# Designing a Helical Binder for Thioredoxin, One Candidate at a Time

How does a small protein hold a surface that is greasy in the middle and dotted with positive charge? Nonpolar side chains suit the first feature and acidic ones suit the second, but they must share a small space. That is the problem posed by this face of thioredoxin from Chaetomium, a member of a family of small redox proteins. The binder is a 76-residue minibinder.

No laboratory measurement stands behind what follows: the structures are modelled, and each effect is called from a structure prediction model's score for the interface.

Target sequence: MTVHEIHSVVEFRDIISQNPMVAIDASAVWCGPCKFISPLFEKYIPLHGSVLELSFKDRVYFAKFDVDGVSDLAQELGIRAMPTFTFFRDGQKMSEFAGADPKRLAESLAELSQ

Starting binder sequence: SSKEETRRAIEQFFINILESMGRDAIRLLREGKIEEGRKLLDIIIRFFPATAPDSEKVERKGKEVIKEVKKVLGLQ

In the starting model, two binder helices meet the target. On helix 1, I10, F13, F14, I17 and M21 cover target residues including L40, Y44, I45 and A106, while D24 pairs with target K43. On helix 2, I43 and F47 cover target F36, and D54 pairs with target K103. Each candidate below is compared with the working design, the best found so far.

## S20W + A50W

Problem: S20 on helix 1 and A50 on helix 2 are both small. What happens if each becomes a large aromatic?

Solution: Predicted binding is about unchanged, so the working design stays. W20 still touches target Y44 and H48, and W50 still touches P102, just as the smaller residues did. Elsewhere, new contacts with L52 accompany the loss of T6's hydrogen bond to Q114. The extra bulk probably finds little new surface to cover.

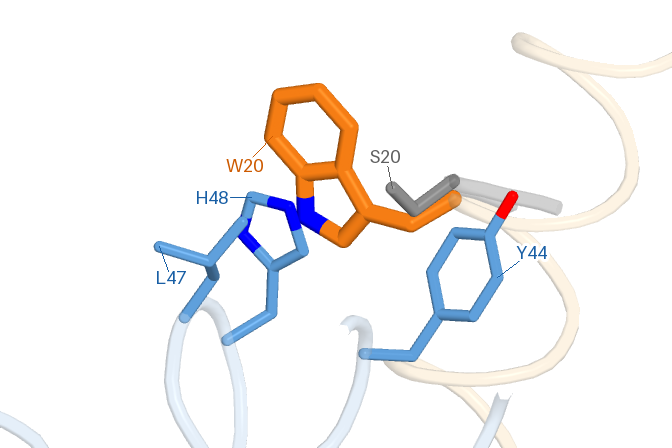
S20W beside target residues Y44, L47 and H48, with the old side chain gray, the new one orange and the target blue. Each close-up shows one of several predicted models, with close polar atoms joined by dashes; the text counts only contacts that most of the models share.

## A9Y + I17Q

Problem: Helix 1 carries a small A9 near its start and a greasy I17 near its middle. Can the first take a bulky ring while the second turns polar?

Solution: The candidate underperforms in silico by a large margin and is dropped. I17 had covered target Y44, I45 and H48; now the model cannot place either new side chain reliably. Polar glutamine is likely a poor replacement for isoleucine here, though A9Y may share the blame.

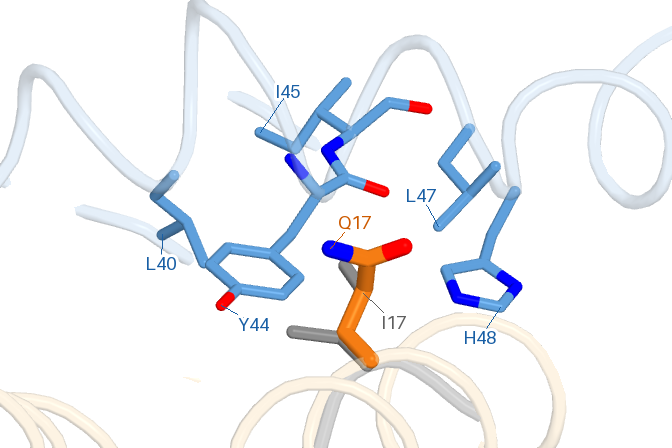
I17Q laid onto the earlier design's pose, near target L40, Y44, I45, L47 and H48.

## F13W + F47H

Problem: Both helices present a phenylalanine, F13 on the first and F47 on the second. Would a larger ring at one and a more polar ring at the other serve as well?

Solution: In silico, the candidate performs level with the working design, which stays. W13 keeps F13's contacts, adds G49, F56 and L109, and hydrogen-bonds through its side chain to the backbone of I45 and H48. H47 keeps F36 and P102 but swaps I37 for A100. Gains at W13 may offset a weaker H47, but the pair cannot be separated.

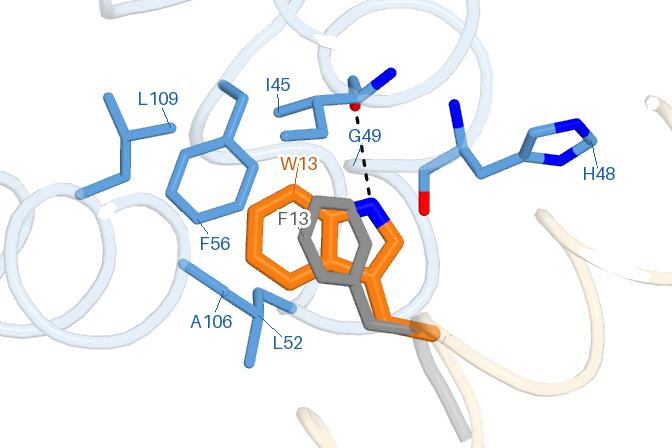
F13W among target residues I45, H48, G49, L52, F56, A106 and L109.

## I43F

Problem: I43 on helix 2 is greasy and branched. Does a flat aromatic ring do the same job?

Solution: The edit makes almost no difference to predicted binding, and the working design stands. F43 touches target F36 and P39, exactly as I43 does. Both side chains are nonpolar, which probably explains why they are interchangeable.

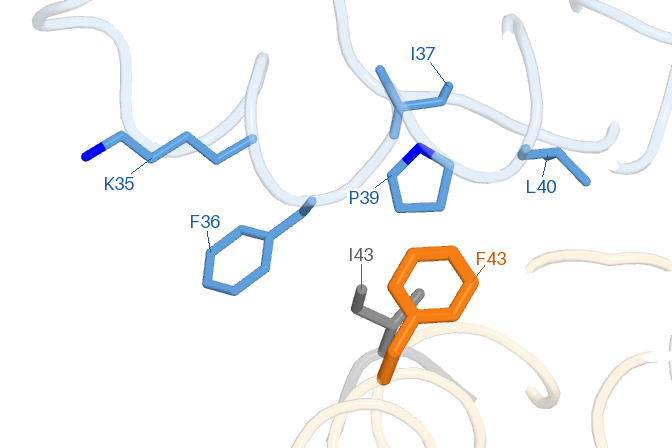
I43F near target residues K35, F36, I37, P39 and L40.

## A9V + D24E

Problem: A9 gains a little bulk, and D24, further along helix 1, gains length while keeping its charge. Is charge all that matters at 24?

Solution: The candidate is predicted to impair binding and is not kept. V9 now rests against target L52. E24 retains the salt bridge with K43 but loses both the hydrogen bond and the packing that D24 had with Y44. The longer acid seems to suit this spot less well, though A9V and a lost T6 hydrogen bond to Q114 cloud the verdict.

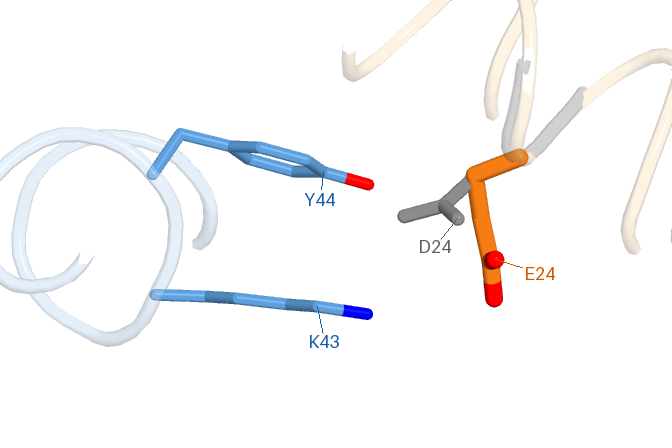
D24E beside target residues K43 and Y44.

## F14Y + L40D

Problem: F14 on helix 1 receives a hydroxyl, and L40 on helix 2 becomes an acid. How much polarity will these positions accept?

Solution: Very little, it appears: this candidate falls far below the working design in silico and is discarded. Y14 keeps target A106 but loses P102 and K103. D40 hardly meets Y44, which L40 had covered, and D24 loses its packing there too. Replacing a greasy leucine with a charge is a likely cost, but the two edits are not tested apart.

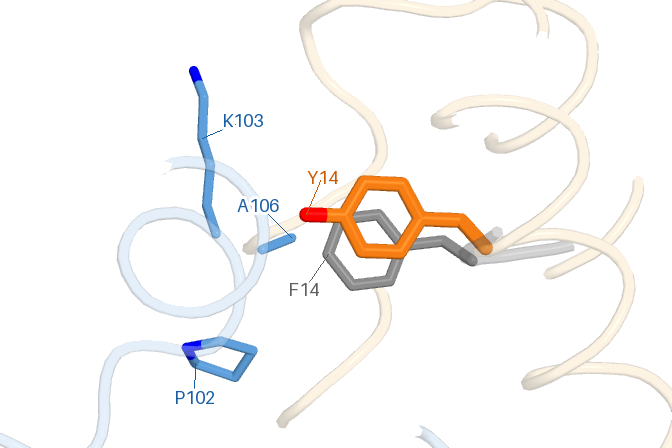
F14Y near target residues P102, K103 and A106.

## R27E + F48Y

Problem: R27 on helix 1 lies close to target K43, positive facing positive. What if its charge is reversed, while F48, on helix 2 and away from the target, becomes tyrosine?

Solution: The candidate outperforms the working design in silico and replaces it. Neither E27 nor Y48 makes a steady target contact, and T6 and Q12 even lose theirs, with Q114 and V51. Removing the repulsion at K43 is the likeliest reason, although F48Y cannot be ruled out as a contributor.

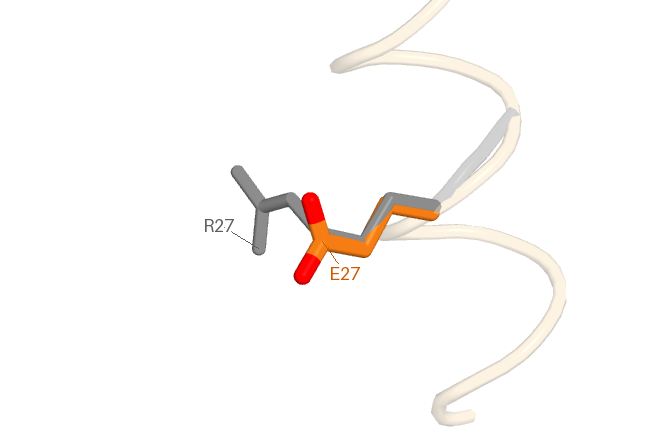
R27E, with no target residue close enough to be drawn.

## F13L

Problem: F13 now touches I45, H48, V51, L52 and A106 on the target. What follows if this ring gives way to a smaller leucine?

Solution: The edit is predicted to improve binding by a large margin, and L13 joins the working design. Yet the contact list shrinks: L13 touches only H48 and V51, and A50 loses P102. The contacts do not explain this gain, a reminder that more contacts need not mean a better prediction.

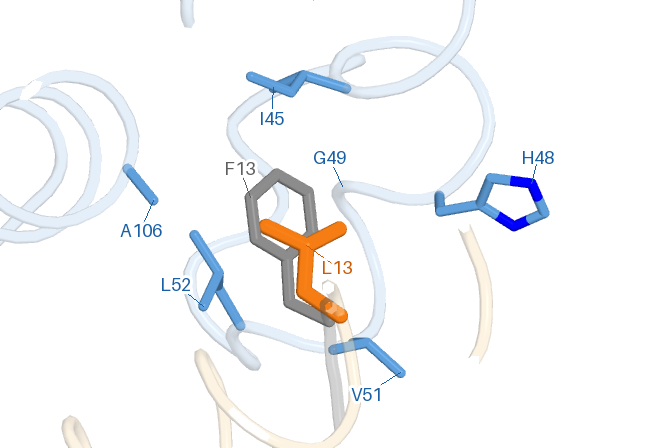
F13L near target residues I45, H48, G49, V51, L52 and A106.

## Q12R + P49A

Problem: Q12 sits at the edge of helix 1's contact face, and P49 lies on helix 2 without touching the target. What do a long, charged side chain at one and a plain alanine at the other do?

Solution: Together they are predicted to improve binding, so both are carried forward. Q12 had only grazed V51, whereas R12 lies against L52. A49 still touches nothing, but its neighbor A50 regains P102. R12's longer reach may help, though P49A could matter just as much.

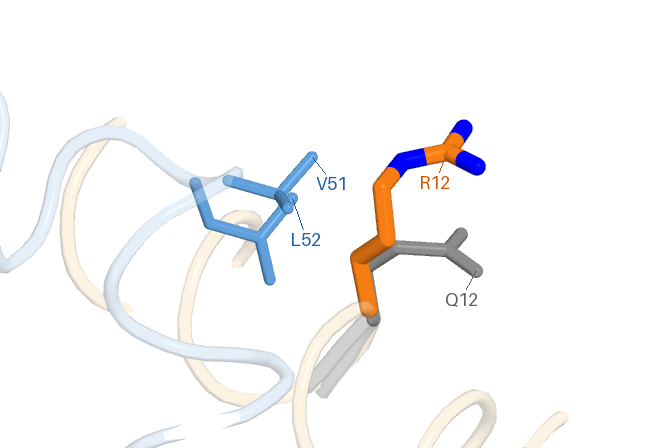
Q12R beside target residues V51 and L52.

## F47M

Problem: F47 on helix 2 is a ring in a greasy setting. Is the ring itself needed, or will flexible methionine do?

Solution: The candidate matches the working design in silico, without displacing it. M47 keeps all three of F47's partners, F36, L40 and P102, and F14 picks up P102. Nonpolar character seems to count for more here than aromaticity.

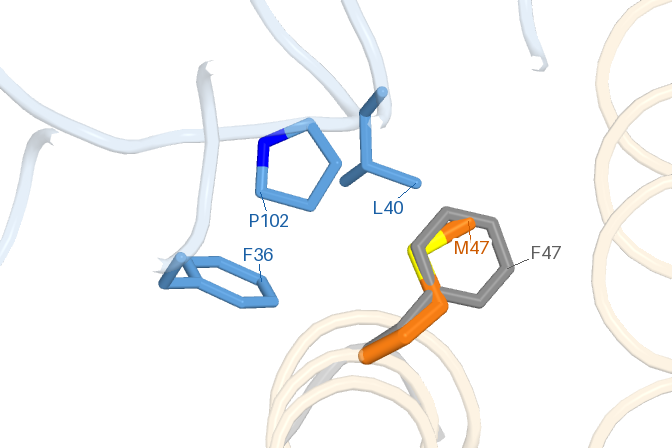
F47M near target residues F36, L40 and P102.

## R46Q

Problem: R46 on helix 2 is charged but lies against a target ring. Does its charge matter?

Solution: Apparently not much, since predicted binding barely moves and the working design remains. Q46 packs on target F36 as R46 does. With no acidic partner listed for R46, losing the charge probably costs little.

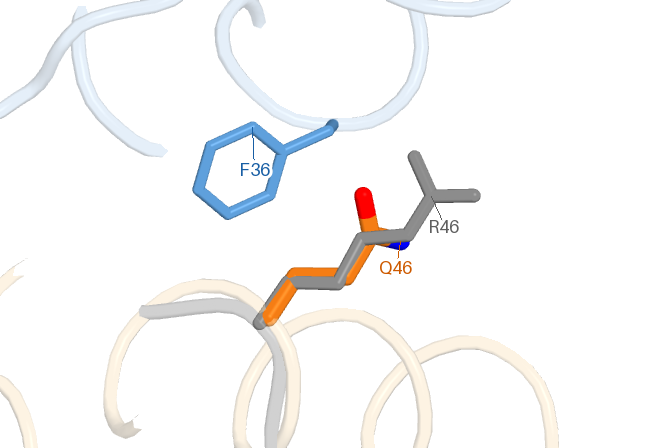
R46Q beside target residue F36.

## I26K

Problem: I26 lies on helix 1 but makes no steady target contact. What does a positive charge do there?

Solution: The effect on predicted binding is negligible, and the edit is not adopted. K26 has no steady target contact either, so the interface has little reason to respond.

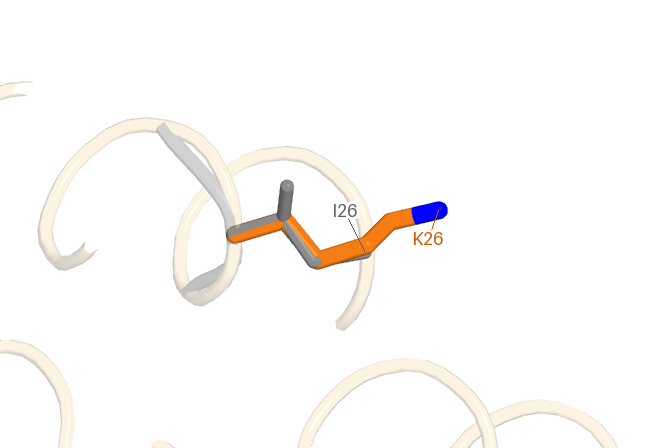
I26K, with no target residue close enough to be drawn.

## F14L + M21Y

Problem: On helix 1, F14 loses its ring while M21 gains one. Is the exchange an even one?

Solution: The candidate underperforms in silico, and the working design is retained. L14 makes no steady contact, where F14 had touched target K103 and A106. Y21 keeps Y44 but gives up L40, which I17 now reaches. The smaller side chain at 14 probably leaves surface uncovered, but M21Y may also contribute.

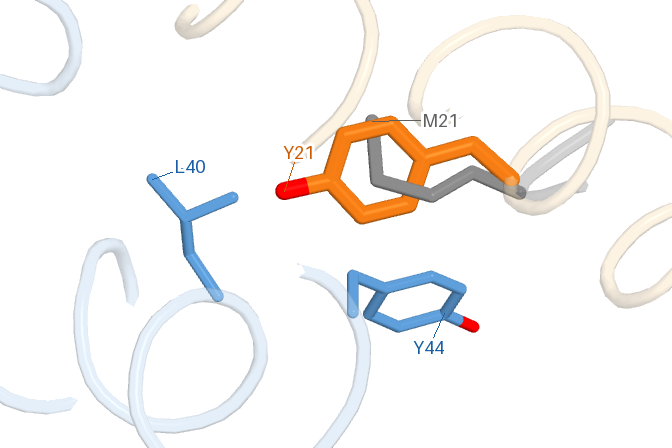
M21Y beside target residues L40 and Y44.

## S20A

Problem: S20 on helix 1 now hydrogen-bonds to target H48 as well as packing there. What is that hydroxyl worth?

Solution: Little, by this prediction: the candidate ranks level with the working design, which is kept. A20 loses the hydrogen bond but still packs on Y44 and H48. The retained packing may be enough.

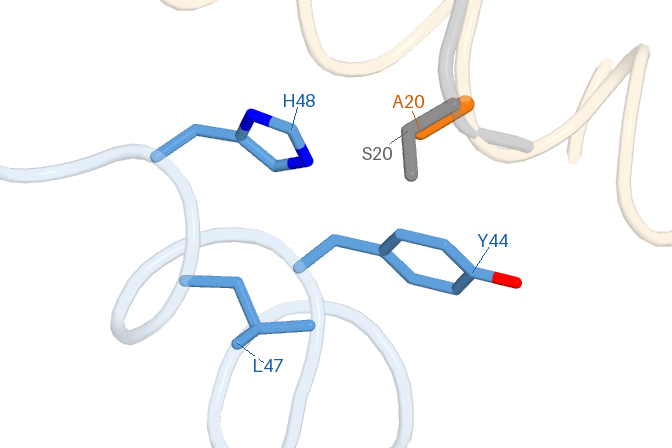
S20A near target residues Y44, L47 and H48.

## R12L + D54R

Problem: R12 becomes a greasy leucine, and D54, the helix 2 acid paired with target K103, becomes positive. Can the interface absorb both?

Solution: It can, with predicted binding about the same, but neither edit is adopted. L12 exchanges L52 for V51. R54 loses the salt bridge, while the backbones of T51, A52 and P53 gain hydrogen bonds to K103. Those new bonds may compensate for the lost charge pair.

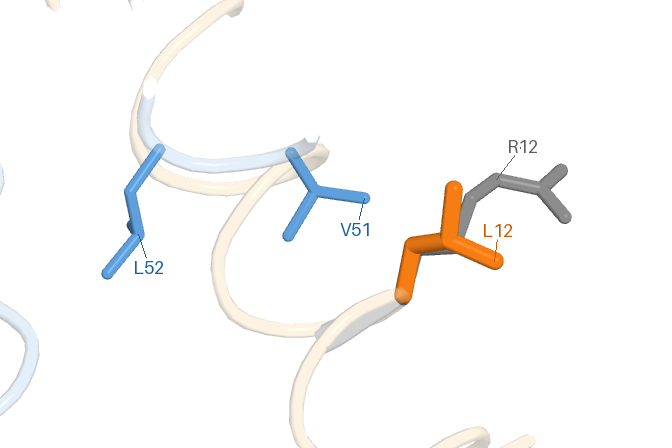
R12L beside target residues V51 and L52.

## N16Y + R46Y

Problem: What if N16 on helix 1 and R46 on helix 2 both become tyrosine, a ring with a polar tip?

Solution: The candidate draws level in silico, no more, and the working design stays. N16's backbone hydrogen bond to H48 disappears, though Y16 packs on H48 and V51. Y46 keeps F36, adds A100 and P102, and hydrogen-bonds through its side chain to the backbone of A100. F47, however, loses F36, so gains and losses may roughly cancel.

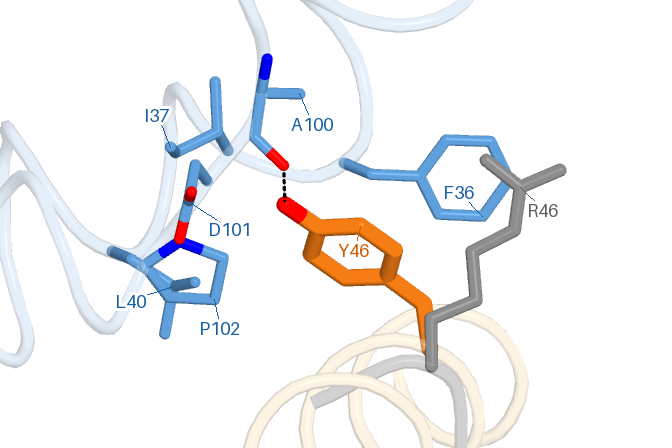
R46Y near target residues F36, I37, L40, A100, D101 and P102.

## F47L + D54R

Problem: F47 becomes a smaller nonpolar residue while D54 again changes from acid to base. Does helix 2 still hold?

Solution: Yes, predicted binding is essentially unchanged, and the working design is not replaced. L47 keeps F36, L40 and P102. R54 loses the salt bridge with K103, but P53's backbone now hydrogen-bonds to that lysine. Leucine's nonpolar character probably preserves the contact at 47.

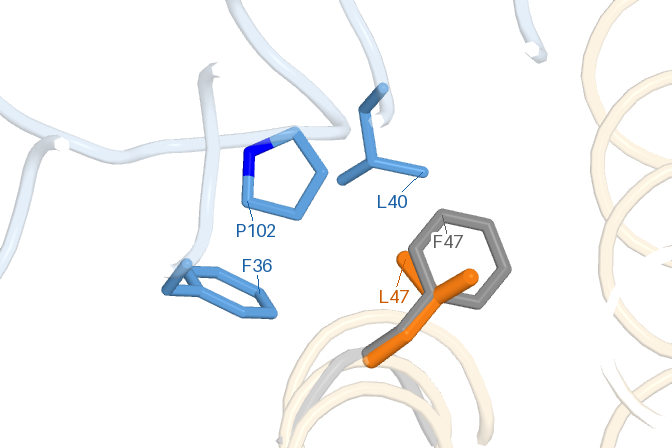
F47L near target residues F36, L40 and P102.

## The overall best

The best design carries R27E, F48Y, F13L, Q12R and P49A, and it far outperforms the starting design in silico.

Final binder sequence: SSKEETRRAIERLFINILESMGRDAIELLREGKIEEGRKLLDIIIRFYAATAPDSEKVERKGKEVIKEVKKVLGLQ

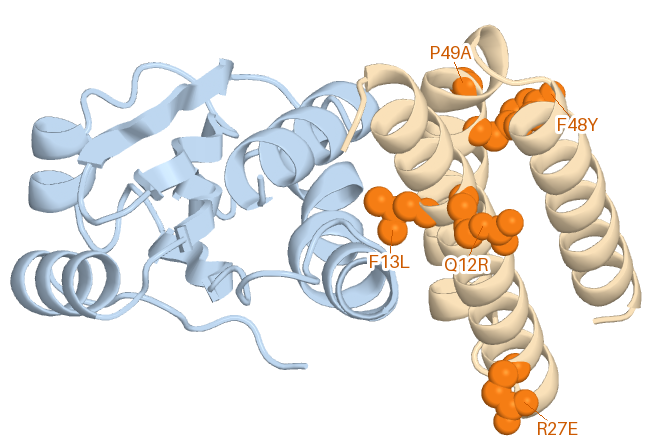
The whole final complex, with the target pale blue, the binder pale orange and the side chains that differ from the start shown as orange spheres.

## What this target wants from a binder

The predictions favor a nonpolar core on two helices. On helix 1, I10, L13, F14, I17 and M21 line the contact face. Position 13 gives the clearest lesson, because F13L was tested alone: leucine is strongly preferred to phenylalanine. Keep 14 aromatic and 17 greasy, since the candidates changing them lost ground, though always alongside a second edit. On helix 2, 43 and 47 want nonpolar side chains, with some freedom of shape.

Near K43, the predictions favor an acid at 24, preferably aspartate, and no positive charge at 27; both lessons come from paired edits. The salt bridge from D54 to K103 looks dispensable, although D54R was never tried alone. Positions 20 and 46 tolerate varied side chains. Avoid placing polar or charged groups in the greasy center, and do not judge a design by its number of contacts.